# Substitutions in a nanobody designed against a DjlA domain protein

The target is the co-chaperone DjlA N-terminal domain-containing protein from Campylobacterota.

Target sequence: MEKKIKESVGTLLAHIIKVDHRDIEKEAPLFCKIMGQDFDCSPEEAKAFLYKIKDEEYDLDRHIEIINQALCDDKLSKFHLLEQLNHIIYSDDISEEDYKIFEDIKNKLFECDK

Starting nanobody, numbered sequentially along the chain: QVQLQESGGGLVQPGGSLRLSCAASGFTFSAYAMSWVRQAPGEGREWVSDIVSKGNATLYADSVKGRFTIARDNVKNTLYLLMDSLKSDDTAVYYCARVPLGLFQFRGRYDHWGQGTQVTVSS

Folding the sequences together gives this model.
């Protein structure tokens, strides 16, 4: 798996943790477990990445585009990525904004299929 | 012990409808995405539809889009496939399958399968 797609998948999944201001120390184990299923991820790397995302400005749409270019004809992998996003969303209290974020990401991930 | 048991198959005329059920036990059903996969005689397995663990996203093969509806009841631990406007090409054994946790590039690597239920569409 290319390092570029790892960062984009990681940013996509961490986005909820950032915008909901979730406790990084509590979320890091689940984030690392999810990332480790498809990439290399240590607990220290996961925590460092989540703290970096907290303080960084990033272009989520650019990361979604990178994922789309890598997985454009792979609808099942994109769909399963939504499943991983749900695991993070449902790991803590859910806000109305979380539903909107999920739907926005879903629509953008499947734009290639239009 | 993970168990998946399909039911609701049968013989139906073209244009007819069927509702398949898959009863799940031995695992936390609400934690897993689920799939329907079918196999016609002498053919390979064909993916039909997926639903995420929480039910808030679904995906369909082009061959069934608009005719089939996947649904789940996480209280009853049951997966459904509502099939409308059935065609002879839909004749197959239909399996429910559990999607492995955390794999976004799994592509046909379901970790558990049901026994299947026969759907036959003939005039």
């Amino acid at each position: 798996m290319e390092k570029k797609i790892k960062e984009s998948v990681g940013t996509l999944l961490a986005h909820i943790i950032k915008v909901d201001h979730r406790d990084i120390e509590k979320e890091a184990p689940l984030f690392c477990k999810i990332m480790g299923q498809d990439f290399d991820c240590s607990p220290e790397e996961a925590k460092a990445f989540l703290y970096k995302i907290k303080d960084e400005e990033y272009d989520l749409d650019r990361h979604i585009e990178i994922i789309n270019q890598a997985l454009c004809d792979d609808k099942l992998s994109k769909f399963h990525l939504l499943e991983q996003l749900n695991h993070i969303i449902y790991s803590d209290d859910i806000s109305e904004e979380d539903y909107k974020i999920f739907e926005d990401i879903k629509n953008k991930l499947f734009e290639c299929d239009k | 012990q993970v168990q998946l048991q399909e039911s609701g198959g049968g013989l139906v005329q073209p244009g007819g409808s069927l509702r398949l059920s898959c009863a799940a036990s031995g695992f936390t059903f609400s934690a897993y995405a689920m799939s329907w996969v079918r196999q016609a005689p002498g053919e390979g397995r064909e993916w039909v539809s997926d639903i995420v663990s929480k039910g808030n996203a679904t995906l369909y093969a082009d061959s069934v889009k608009g005719r089939f509806t996947i649904a789940r009841d996480n209280v009853k631990n049951t997966l459904y496939l509502l099939m409308d406007s059935l065609k002879s090409d839909d004749t197959a054994v239909y399996y429910c399958a559990r999607v492995p946790l955390g794999l976004f590039q799994f592509r046909g690597r379901y970790d558990h399968w049901g026994q299947g239920t026969q759907v036959t569409v003939s005039s």

Nothing here comes from binding measurements; every structure and outcome is a prediction.

## Mutant 1

Problem: How does the binder respond to I to Y at position 51, V to W at position 52 and L to S at position 103?

Solution: The mutant scores far below the starting sequence. Binder V52 rests against target F79 and E83, while binder I51 and L103 make only glancing contacts. The mutant has no reliable pose; crowding by tryptophan is plausible but not isolated.

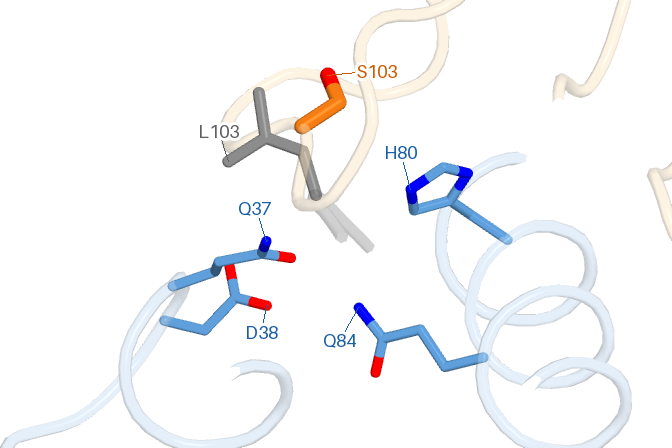
L to S at position 103, with the old side chain gray, the new orange, and target Q37, D38, H80 and Q84 blue. Throughout, dashed lines are the polar contacts of just the one model drawn; the description keeps to bonds found in a majority of the models.

## Mutant 2

Problem: What does L to Y at position 59 do?

Solution: Predicted affinity decreases sharply. Binder L59, in CDR2, lies against target K75, L76 and F79. With tyrosine the binder cannot be placed confidently, suggesting that this helical patch suits leucine better than a larger, polar-tipped ring.

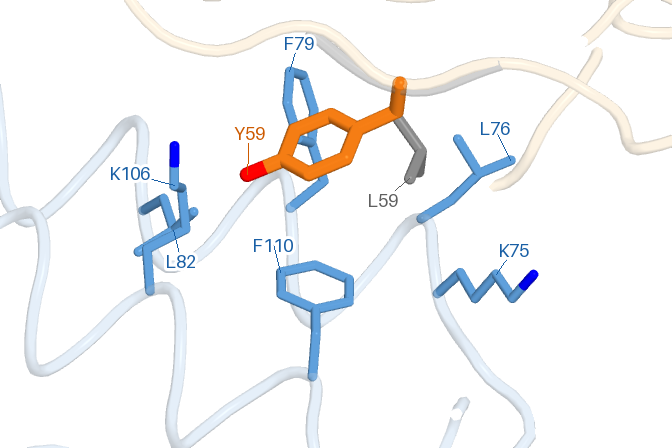
L to Y at position 59, near target K75, L76 and F79.

## Mutant 3

Problem: In CDR3, what follows from F to K at position 104, Q to H at position 105 and G to R at position 108?

Solution: The set is predicted to be advantageous, and the mutant becomes the parent sequence. Position 104 trades packing against target M1, D38, F39 and L71 for a salt bridge to target D40. Binder H105 replaces faint contacts with a hydrogen bond to target E2. Binder R108, unlike the glycine, leans on target L76 and hydrogen-bonds to its backbone.

Nearby loop residues gain contacts with target Q84, H80 and D38, although binder R107 loses its salt bridge to target D74. Added positive charge may suit this acidic surface, but no single substitution can be credited.

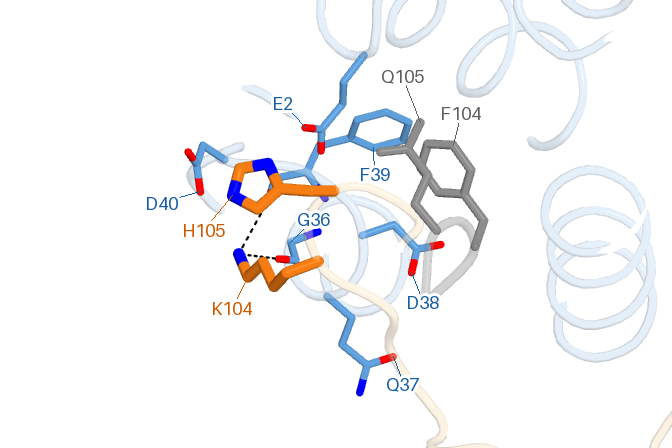
F to K at position 104 and Q to H at position 105, near target E2, D38 and D40.

## Mutant 4

Problem: How does V to T at position 52 fare?

Solution: It is expected to enhance affinity greatly and is carried forward. Both side chains sit against target F79 and E83. Threonine keeps valine's branched shape but swaps a methyl for a hydroxyl, which probably suits the neighboring carboxylate. Elsewhere, binder A33 moves from target E83 to F79, binder N56 gains a backbone hydrogen bond with target K106, and binder W47 and A57 lose packing.

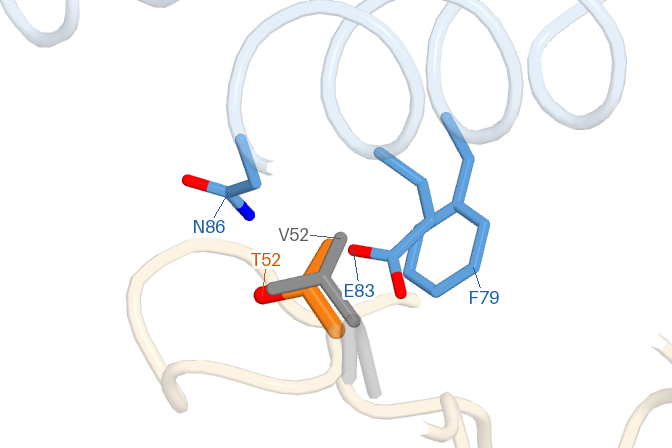
V to T at position 52, near target F79, E83 and N86.

## Mutant 5

Problem: What comes of A to W at position 57, G to E at position 102 and F to L at position 106?

Solution: Together they are predicted to be very harmful. Binder W57 presses on target F79 and E83, where alanine made little contact. Binder E102 only brushes target Q37 and D38, and position 106 still meets target M1. The pose shifts, moving binder A33 and D50 from target F79 to L76, perhaps because tryptophan displaces them.

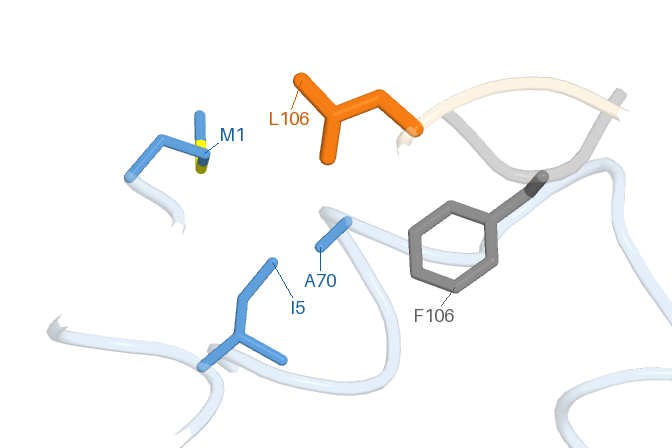
F to L at position 106, near target M1, I5 and A70.

## Mutant 6

Problem: What is the effect of A to R at position 33, N to L at position 56 and L to N at position 101?

Solution: Predicted affinity decreases steeply. In a different pose, binder R33 leaves target F79 for L76, S77 and H80, and binder N101 reaches target Q37. Binder L56 meets target E83, giving up asparagine's hydrogen bonds with target N86 and K106 and its packing against F102. The new contacts apparently do not compensate.

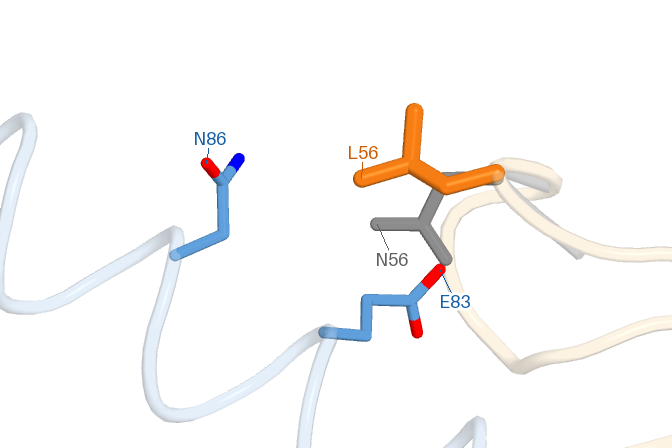
N to L at position 56, near target E83 and N86.

## Mutant 7

Problem: How do S to G at position 53, N to D at position 56 and R to F at position 108 fare?

Solution: They score far below the parent sequence, and no dependable pose emerges. Glycine removes the hydroxyl that bonds to target E83, aspartate lacks the amide that pairs with target N86, and phenylalanine replaces the arginine against target L76. Any of these could contribute.

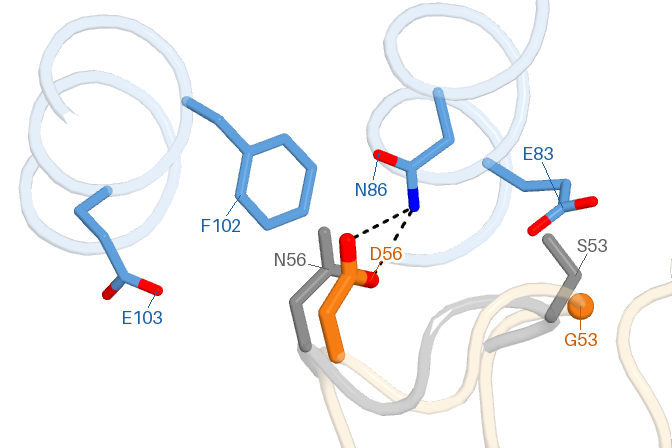
N to D at position 56 and S to G at position 53, near target E83, N86 and F102.

## Mutant 8

Problem: What about N to V at position 56, A to E at position 57 and R to F at position 108?

Solution: This combination is expected to reduce affinity greatly. Its pose is uncertain, so the reasons are inferred. Valine cannot reproduce asparagine's hydrogen bond to target N86, glutamate brings charge near hydrophobic target F79 and L82, and the arginine against target L76 is again removed.

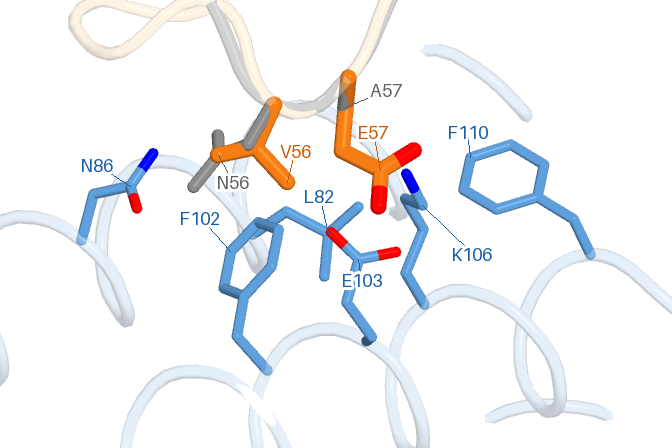
N to V at position 56 and A to E at position 57, near target L82, N86 and F102.

## Mutant 9

Problem: What results from Y to S at position 32, N to S at position 56 and L to E at position 59?

Solution: The trio is predicted to be severely damaging, leaving no trustworthy pose. Binder Y32 only grazes target E83. Serine at 56 may be too short to reach target N86, and glutamate seems ill suited to leucine's largely nonpolar seat on target K75, F79 and F110.

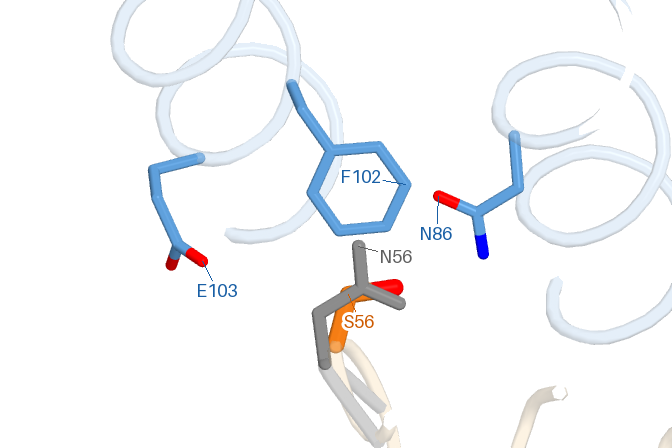
N to S at position 56, near target N86, F102 and E103.

## Mutant 10

Problem: What does K to S at position 54 do?

Solution: Predicted affinity decreases greatly. Binder K54, in CDR2, lies along target N86 and Y90, whereas the mutant finds no convincing placement. Serine probably cannot supply the packing surface of lysine's long hydrocarbon stem.

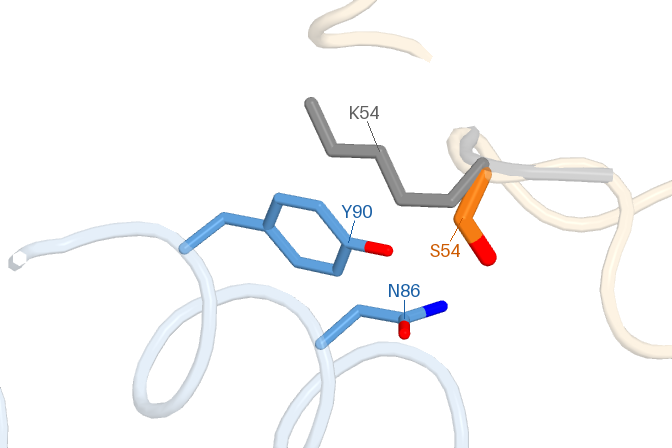
K to S at position 54, near target N86 and Y90.

## Mutant 11

Problem: How does the binder take Y to H at position 32, S to Y at position 53 and L to T at position 103?

Solution: It scores far below the parent sequence, with its pose unresolved. Binder Y32 and L103 are peripheral, but S53 holds target E83 through both backbone and side-chain hydrogen bonds. A bulky tyrosine may disrupt that close fit, although it is not tested alone.

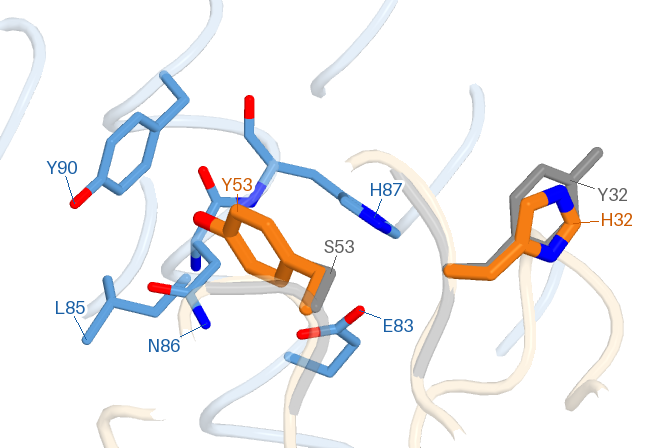
S to Y at position 53 and Y to H at position 32, near target E83, N86 and H87.

## Mutant 12

Problem: What follows from A to S at position 31, K to R at position 54 and V to I at position 99?

Solution: Predicted affinity increases, and all three enter the parent sequence. Binder R54 keeps lysine's packing against target N86 and Y90, position 31 still skims target E83 and H87, and position 99 still makes no lasting contact. These unchanged contacts do not explain the gain.

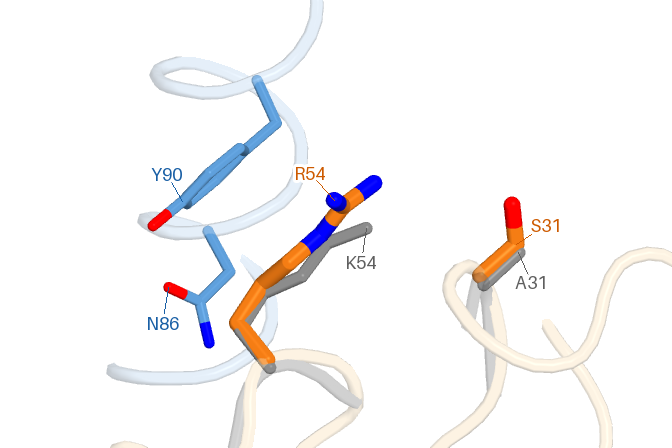
K to R at position 54 and A to S at position 31, with target N86 and Y90.

## Mutant 13

Problem: How does R to M at position 54 fare?

Solution: It is predicted to be harmless, scoring about level, and the parent sequence keeps arginine. Methionine lies against the same target residues, N86 and Y90. Since lysine also serves and serine does not, length appears to matter more than charge.

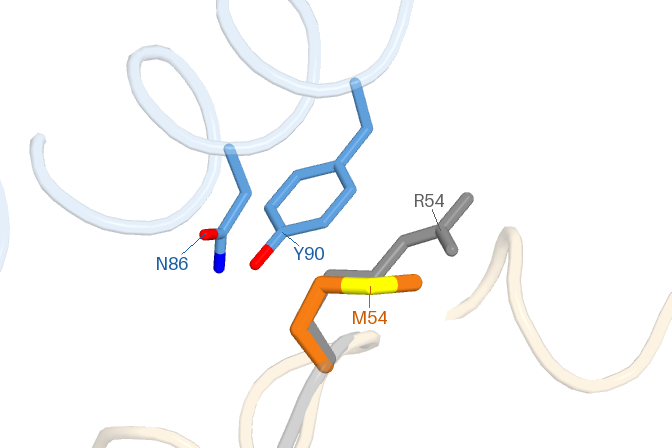
R to M at position 54, near target N86 and Y90.

## Mutant 14

Problem: What comes of K to H at position 104, H to N at position 105 and F to G at position 106?

Solution: These CDR3 substitutions are expected to reduce affinity sharply. In the current parent sequence, positions 104 and 105 hardly reach the target, and neither do their replacements. Binder F106, however, covers target L76 and H80, and glycine forfeits that packing, a likely contributor. Binder L59 also loses target F110.

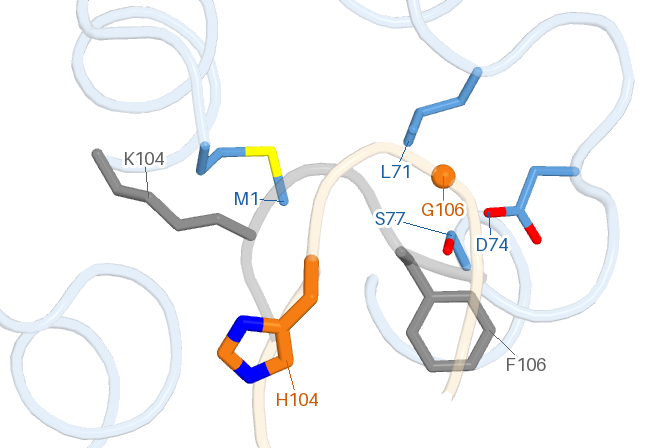
F to G at position 106 and K to H at position 104, near target M1, D74 and S77.

## Mutant 15

Problem: What is the effect of T to S at position 52, R to F at position 54 and F to R at position 106?

Solution: The mutant scores far below the parent sequence. Binder S52 keeps target F79 but loses E83, and binder R106 gives up the packing against target L76 and H80. Binder F54 still meets target N86 and Y90, so the other two substitutions look more suspect, though none is isolated.

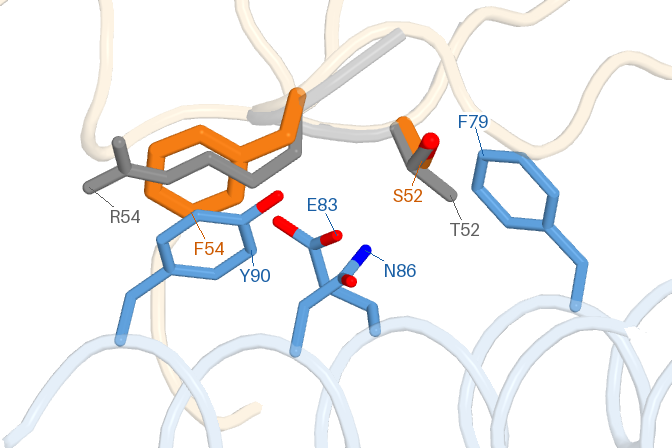
R to F at position 54 and T to S at position 52, near target F79, E83, N86 and Y90.

## Mutant 16

Problem: What results from N to F at position 56, A to Q at position 57 and F to W at position 106?

Solution: The set is predicted to be highly damaging and yields no reliable pose. Phenylalanine removes the amide that bonds to target N86. Glutamine near target F79 and tryptophan near target L76 and H80 add bulk that may not fit.

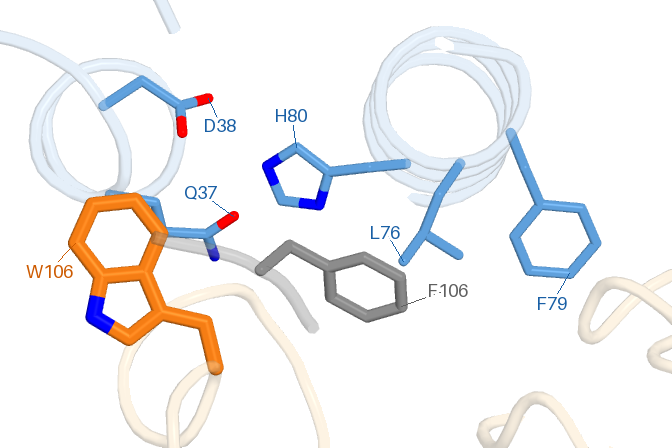
F to W at position 106, near target L76, F79 and H80.

## Mutant 17

Problem: How do S to G at position 53, N to Y at position 56 and G to A at position 102 fare?

Solution: Predicted affinity decreases by a wide margin. The pose changes, and binder G53 keeps only the backbone bond to target E83. Binder Y56 spreads over target F79, L82, E83 and F102 but loses the bonds to target N86 and K106. Position 102 stays marginal. Extra packing seemingly cannot replace the polar network.

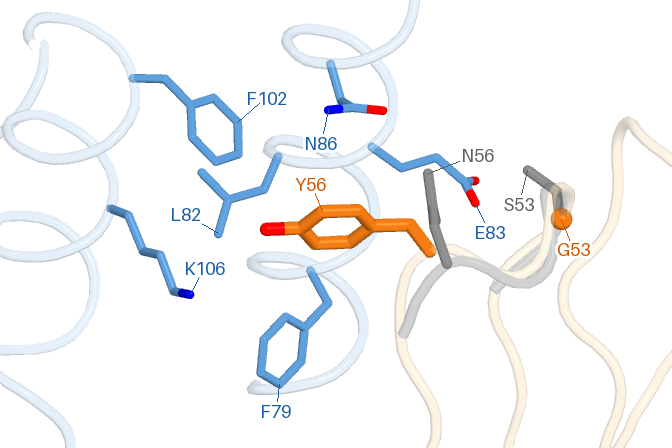
N to Y at position 56 and S to G at position 53, near target F79, E83, N86 and F102.

## What the predictions favor

The best design is mutant 12, which also carries the substitutions of mutants 3 and 4. It scores far above the start, with a confidently predicted interface.

Final sequence: QVQLQESGGGLVQPGGSLRLSCAASGFTFSSYAMSWVRQAPGEGREWVSDITSRGNATLYADSVKGRFTIARDNVKNTLYLLMDSLKSDDTAVYYCARIPLGLKHFRRRYDHWGQGTQVTVSS

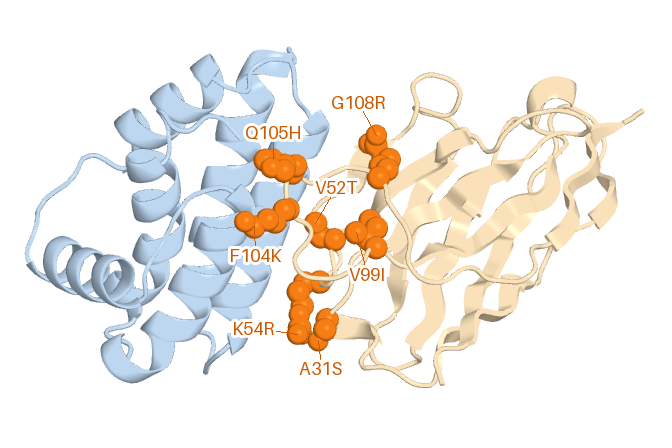
The final complex, with the target pale blue, the binder pale orange and side chains differing from the start as orange spheres.

The predictions favor an interface led by CDR2. They prefer threonine at 52 against target F79 and E83, a long side chain at 54 along target N86 and Y90, and leucine at 59 on the patch around target F79. With evidence only from combined substitutions, they also favor binder S53 and N56 for hydrogen bonds to target E83 and N86, binder F106 against target L76 and H80, and the binder's K104, H105 and R108 as a group.

They disfavor serine at 54 and tyrosine at 59. Less certainly, they argue against adding bulk at 52, 53 or 57 and against replacing binder N56 or F106.